User: Here is the target, a secreted protein from Dreissena polymorpha, or possibly one domain of it: MTTIFVTVAGIVVPCEVTKTTTCFDVIRMFTSNSGNSYHAMFESTSEKEILLPMKSSVLKVITSWGAEWFRKSLVIRPVDAHTCRLASMSRAQRILLPTDSRKEGVS

And here is the starting nanobody: QVQLQESGGGLVQPGGSLRLSCAASGTDLSTYATGWYRQAPGKERELVASIFGSGITYYAESVEGRFTISRDNVKNTLYLQMNSLKPEDTAMYYCRDDFTGSWGQGTQVTVSS

Predicted starting complex, target first:
């Protein structure tokens, strides 16, 4: 078990993970299945955010940061259904998205 | 429309207790994160406590061990149990739904020294 930190609703919270813990597993630790909403995990810097595949290992993502670890964070936030589908695809690629949080609140 | 209605504030002695309530309509408080914030005169609004959809909680260091956040999903209502109140806890307390970004109008808590 390894303690990692994720940001949820602007709050940095600890969670315990293993080598096999996925982004989806961590999202489920903080969100409820009873909601009418979708959530995803992002790798975030001051300049950009990258949508992480649901099946990615959170420890492998953090390890990949190397010396840049202090500039990056994991963020869980609401997204639209399209973005959630992209994260759920079986592609191996990390998905670069524009910096935008418009998925909260629907008009 | 989203509406958040706080209640339960008041005037109490140091060491006393209060329970705040936030009744929500137009949003489901279990969707993402909800919490209590407070703002004292001349200070910035600060997070007091949060509860996430899964039920995991977070507390500001200044209130940990004294305050307890909870949510009743049937009533769609957020609570803050405040024990061992100090004059420093005097503030307007606000409920927030992080999913919609909505705020309540606030309820005043005054702890007389």
């Amino acid at each position: 078990m390894t303690t990692i930190f994720v940001t949820v609703a602007g709050i940095v919270v600890p969670c315990e993970v293993t080598k096999t813990t996925t982004c989806f597993d961590v999202i489920r630790m903080f969100t409820s299945n009873s909601g009418n909403s979708y959530h995803a995990m992002f790798e975030s810097t001051s300049e950009k955010e990258i949508l992480l595949p649901m099946k990615s290992s959170v420890l492998k993502v953090i390890t990949s940061w190397g010396a840049e670890w202090f500039r990056k964070s994991l963020v869980i936030r609401p997204v639209d259904a399209h973005t959630c589908r992209l994260a759920s695809m079986s592609r191996a690629q990390r998905i670069l998205l524009p910096t935008d949080s418009r998925k909260e609140g629907v008009s | 429309q989203v509406q958040l209605q706080e209640s339960g504030g008041g005037l109490v002695q140091p060491g006393g207790s209060l329970r705040l309530s936030c009744a929500a309509s137009g949003t489901d408080l279990s969707t993402y994160a909800t919490g209590w914030y407070r703002q004292a005169p001349g200070k910035e609004r600060e997070l007091v406590a949060s509860i996430f959809g899964s039920g995991i909680t977070y507390y500001a260091e200044s209130v940990e061990g004294r305050f307890t956040i909870s949510r009743d999903n049937v009533k769609n209502t957020l609570y803050l149990q405040m024990n061992s109140l100090k004059p420093e806890d005097t503030a307007m307390y606000y409920c927030r739904d992080d999913f919609t970004g909505s705020w309540g109008q606030g309820t005043q808590v005054t702890v007389s020294s």

Where does it sit?

Advisor: It covers the target's strand residues V8, I11, V13 and I76 to P78, loop residue A9, and helical M29 and F30, a largely hydrophobic surface. The nanobody's Y32 in CDR1 lies against V8, A9, R77 and P78, its CDR2 spans I11 to F30, and its CDR3 reaches A9 and P78. Numbering runs sequentially along each chain, with no antibody scheme. Every structure and every verdict on binding here comes from computation, not experiment.

User: What do the nanobody substitutions F52W and G53S do?

Advisor: They are predicted to impair binding severely, leaving no reliable pose. In CDR2, F52 nestles among the target's V8, I11, V13 and F30, while G53 forms a backbone hydrogen bond with F30. Both replacements are larger, so crowding is plausible. The starting sequence stays the working design.

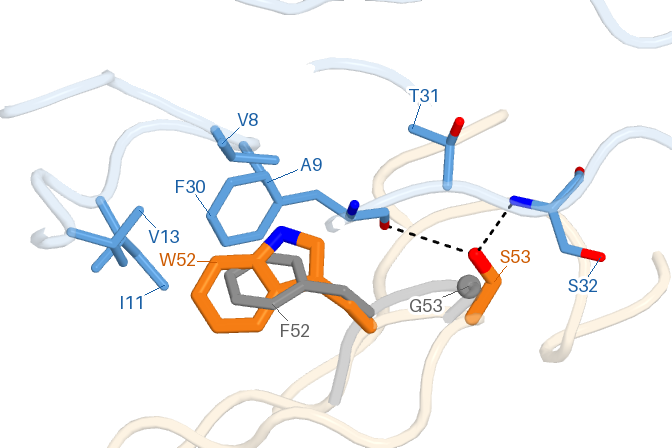
F52W and G53S near target V8, I11, V13 and F30, with old side chains gray, new ones orange and target residues blue. Throughout, dashed lines are the polar contacts of just the one model drawn; the text follows the consensus of the predictions, so the two can differ.

User: What about I56H with F99S?

Advisor: This pair is predicted to improve binding and becomes the working design. In CDR2, H56 rests on the target's F30 as isoleucine does, while S99 in CDR3 only grazes P78, where phenylalanine packs. CDR1 gains contacts: D28 hydrogen-bonds to the target's S34, and T31 packs on S34 and makes a backbone hydrogen bond with S32. The nanobody may settle differently, though neither substitution can be credited alone.

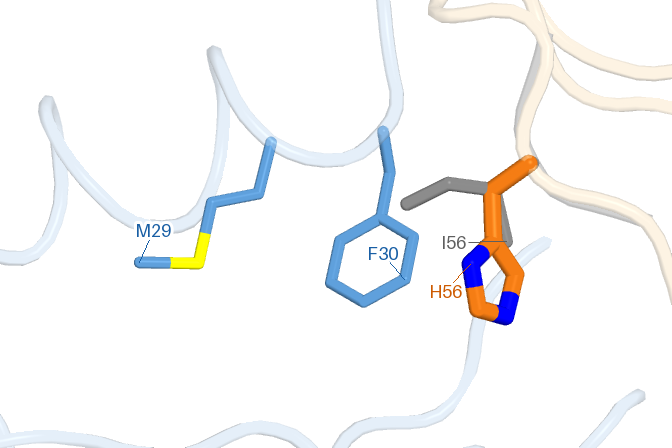
I56H beside target M29 and F30.

User: And D28T, T31R and H56K?

Advisor: The variant is predicted to diminish binding greatly. K56 still meets the target's F30, but T28 loses the hydrogen bond to S34. R31 merely brushes the target's loop, giving up threonine's backbone bond to S32 and its packing on S34 and S37. That loop seems to suit short polar partners.

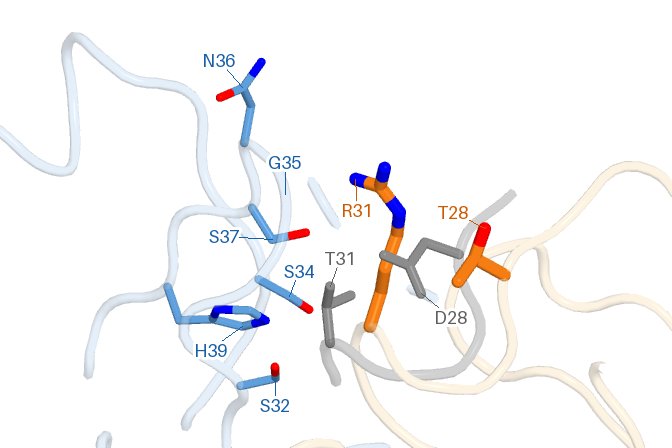
T31R and D28T near target S32, S34 and S37.

User: How do Y32N, S54Y and S99P fare?

Advisor: They are predicted to impair binding sharply, and the docking becomes uncertain. The nanobody's Y32 packs against six target residues, now including H39 and I76, and hydrogen-bonds to the backbone of A9 and I76. Asparagine probably cannot span that area. Tyrosine also replaces the small S54, which bonds to the backbone of target M29 and F30, and proline constrains CDR3.

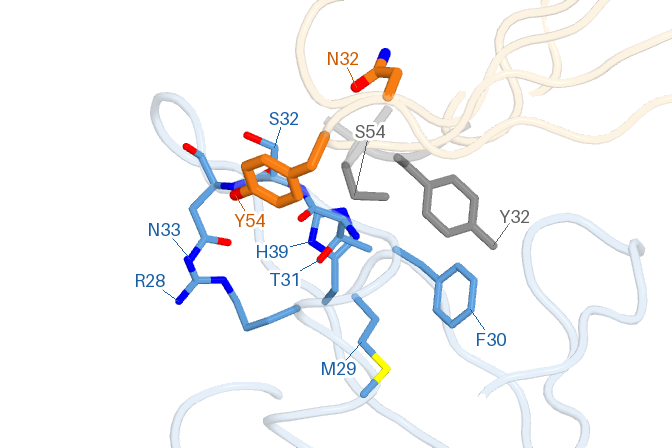
Y32N and S54Y near target M29, F30 and H39.

User: Suppose the substitutions are G53A and H56Y.

Advisor: Together they are predicted to diminish binding substantially. A53 touches the target's T31 and S32 but lacks glycine's backbone bond to F30, and Y56 lies on V13 instead of F30. The nanobody's S54 also loses hold of F30, and its Y32 leaves I76. Even an added methyl may displace CDR2, although the tyrosine could be responsible.

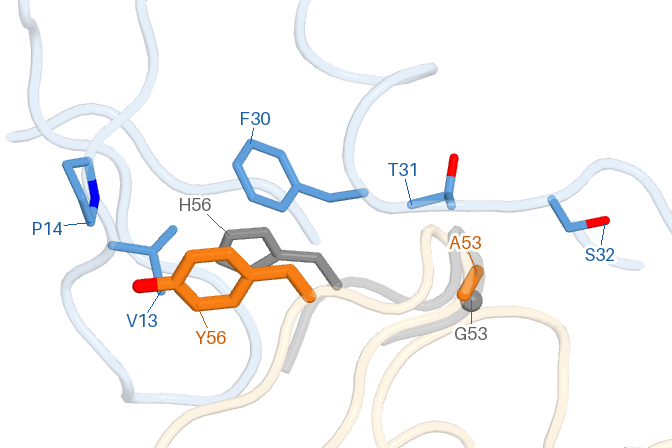
G53A and H56Y near target V13, F30, T31 and S32.

User: What happens with Y32K and F52N?

Advisor: They are predicted to impair binding heavily, with no dependable placement. The two rings that flank the target's V8 give way to a charged chain and a small amide, both likely poor covers for a nonpolar surface.

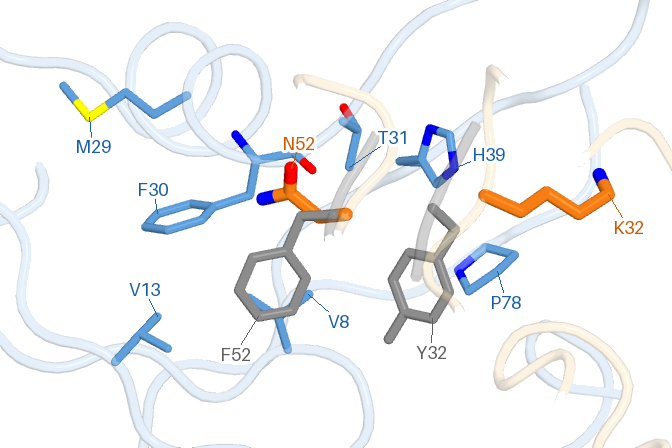
Y32K and F52N near target V8, V13, F30 and P78.

User: And T31V, F52S and S54I?

Advisor: This combination is predicted to diminish binding greatly and yields no convincing complex. Serine would leave much of F52's space beside target V13 and F30 empty. Valine and isoleucine also remove hydroxyls from positions facing the target's S32 loop and M29 backbone.

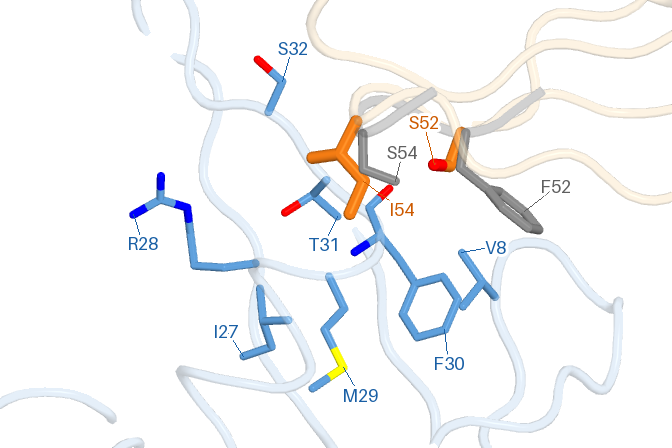
S54I and F52S near target V8, M29 and F30.

User: What about S30Y, T31I and Y32R, all in CDR1?

Advisor: Rewriting that stretch is predicted to impair binding severely, and no clear pose emerges. The nanobody's S30 only skims target S32, so the changes to the well-engaged T31 and Y32 are likelier causes. Arginine would also bring positive charge near the target's R77.

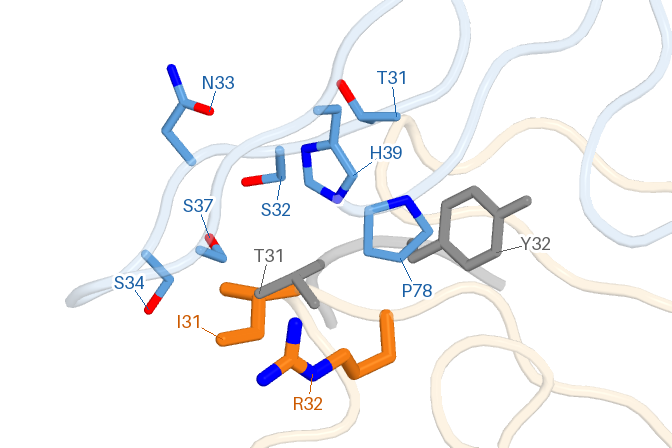
Y32R and T31I near target S32, S34, H39 and P78.

User: And T31I paired with G53Y?

Advisor: The pair is predicted to diminish binding drastically, with the pose unresolved despite both aromatic residues 32 and 52 being intact. Isoleucine puts a larger hydrocarbon against the target's S32 and S34, and tyrosine adds a ring where the backbone approaches F30. Either could obstruct a close fit.

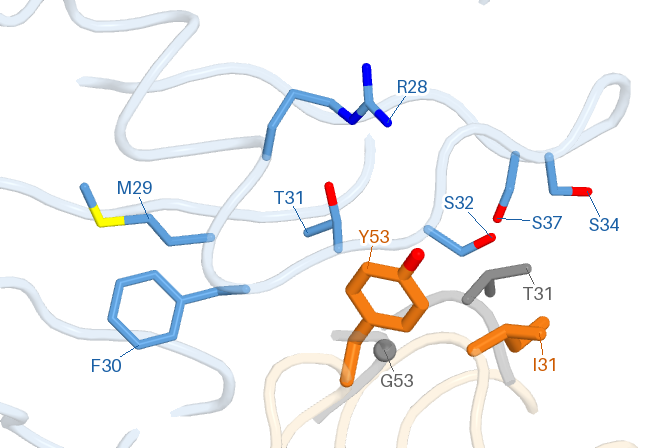
T31I and G53Y near target F30, S32 and S34.

User: How about Y32S with Y58L?

Advisor: These are predicted to impair binding greatly, and no trustworthy arrangement remains. Serine keeps a hydroxyl but is presumably too short to reach the target's A9 and I76 backbone. In CDR2, leucine replaces the broad ring that Y58 lays on target I11.

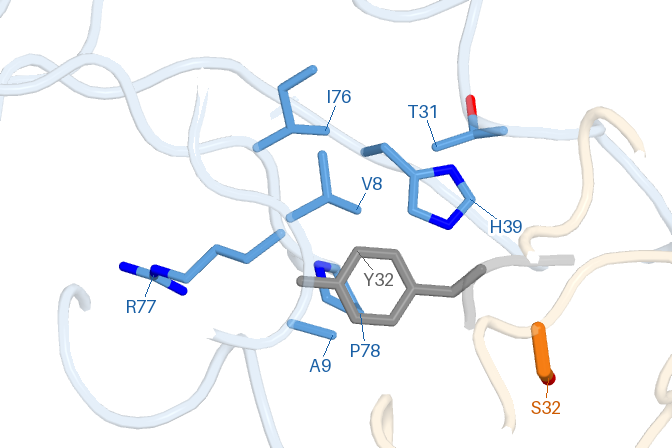
Y32S near target V8, A9, I76 and P78.

User: What do Y32W and H56E do?

Advisor: They are predicted to diminish binding sharply, without a settled pose. Tryptophan is aromatic, but it is bulkier than tyrosine and lacks its hydroxyl. Glutamate sets a negative charge against the target's nonpolar F30. Their separate effects are unknown.

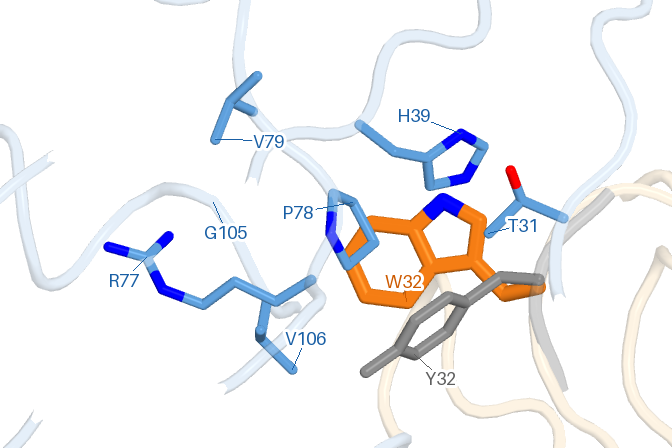
Y32W near target H39, R77 and P78.

User: And Y32V with F52R?

Advisor: This variant is predicted to impair binding heavily and cannot be placed reliably. Valine offers less surface than Y32 and no side-chain hydrogen bonds, while arginine would have to bury charge among the target's V8, I11, V13 and F30.

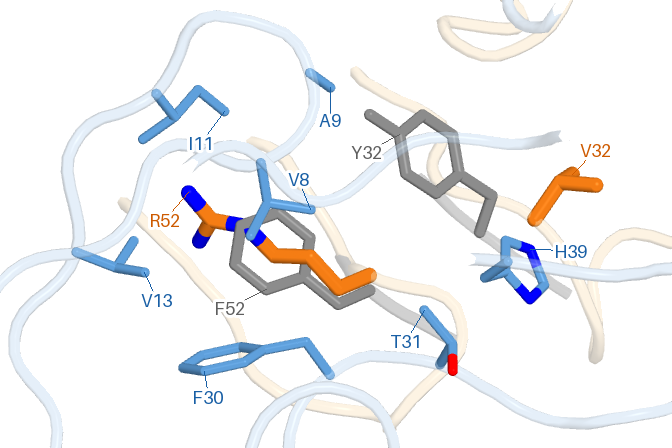
F52R and Y32V near target V8, I11, V13 and F30.

User: What comes of Y32Q, G53N and H56Y?

Advisor: The trio is predicted to diminish binding greatly, leaving the orientation in doubt. Glutamine can hydrogen-bond but has no ring to lay against the target's V8 and P78. The other two substitutions add bulk around target F30, where room may be limited.

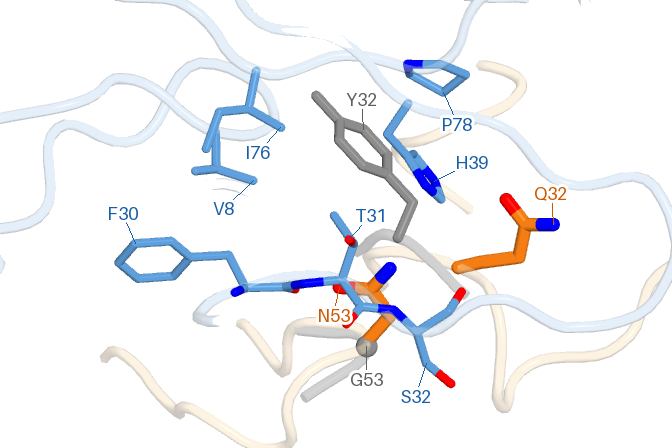
Y32Q and G53N near target V8, F30, I76 and P78.

User: What about T34S, S54G and H56I?

Advisor: They are predicted to boost binding, and this variant becomes the working design. The restored I56 packs on the target's M29 as well as F30, a good match for a branched hydrocarbon. G54 gives up serine's hydrogen bonds, and Y32 no longer packs on target I76. The nanobody's residue 34, in CDR1, makes no lasting contact either way. Glycine may help the loop position I56, but the contacts do not fully explain the gain.

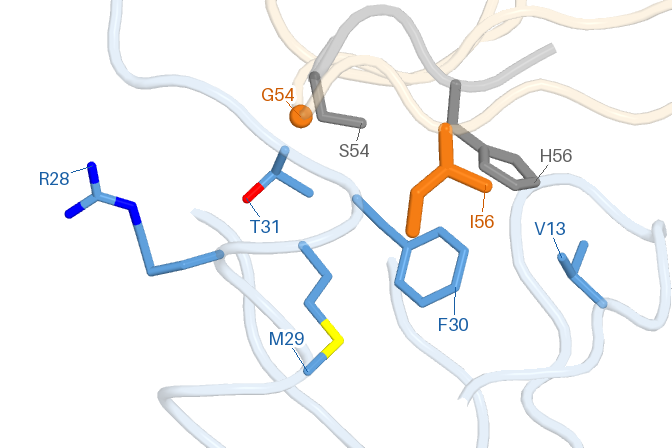
S54G and H56I near target R28, M29 and F30.

User: And A33P with S50F?

Advisor: These are predicted to impair binding severely, with no credible pose. The nanobody's A33 and S50 only lightly touch target A9 and I11, respectively. Proline could distort CDR1 next to Y32, and phenylalanine may not fit against I11. Light contact need not mean spare room.

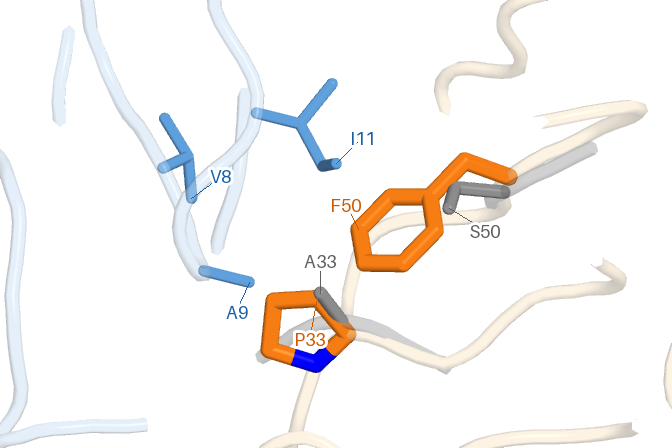
A33P and S50F near target V8, A9 and I11.

User: How do Y32F, G54S and I56L fare?

Advisor: They are predicted to diminish binding substantially. F32 keeps the ring's packing but loses the hydrogen bonds to target A9 and I76. S54 regains its bonds to M29 and F30, yet L56 packs only on F30, and the nanobody's D28 and T31 lose their grip on target S32 and S34. Since serine 54 also appears in earlier working designs, the missing hydroxyl is a likelier cause, though it is not isolated.

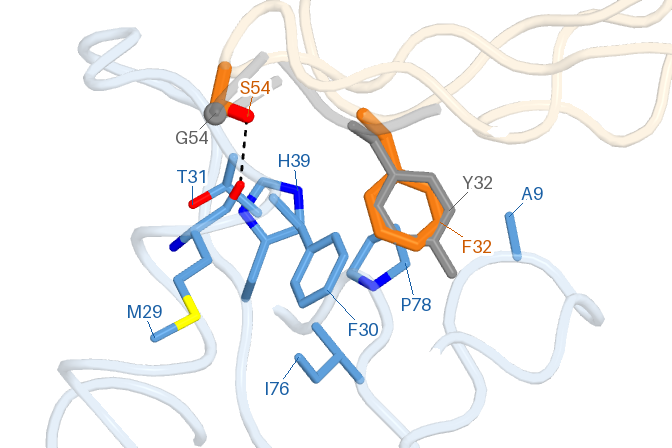
Y32F and G54S near target A9, M29, F30 and I76.

User: Which design is best overall, and what does this target want?

Advisor: The best carries T34S, S54G and F99S, with isoleucine back at 56. It is predicted to improve binding greatly over the start, with a confidently modelled interface: QVQLQESGGGLVQPGGSLRLSCAASGTDLSTYASGWYRQAPGKERELVASIFGGGITYYAESVEGRFTISRDNVKNTLYLQMNSLKPEDTAMYYCRDDSTGSWGQGTQVTVSS

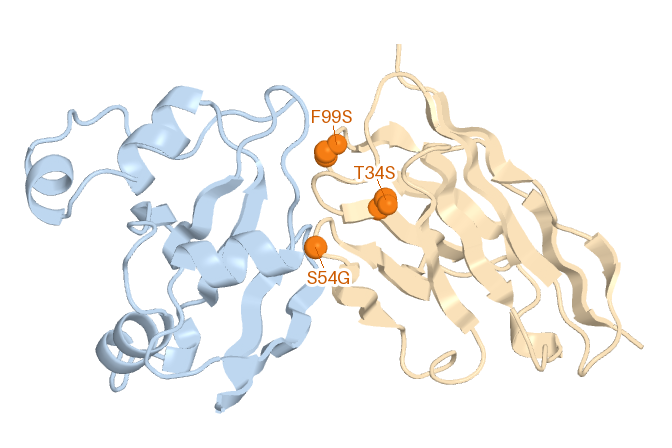
The whole final complex, with the target pale blue, the nanobody pale orange and side chains that differ from the start as orange spheres.

The predictions favor tyrosine at nanobody position 32, supplying both a ring and hydrogen bonds to the target's A9 and I76 backbone. Around target F30, they favor F52 for packing, G53 for a close backbone approach, a small residue at 54, and I56 reaching M29. Short polar D28 and T31 engage the target's S32 and S34, while L47 and Y58 cover I11 and D98 meets A9. Position 99 can do without a ring.

The models argue against replacing Y32 or F52, adding a side chain at 53, putting bulk at 31, 50 or 54, and placing charge at 56. Because substitutions always come in groups, these single-position preferences remain inferences.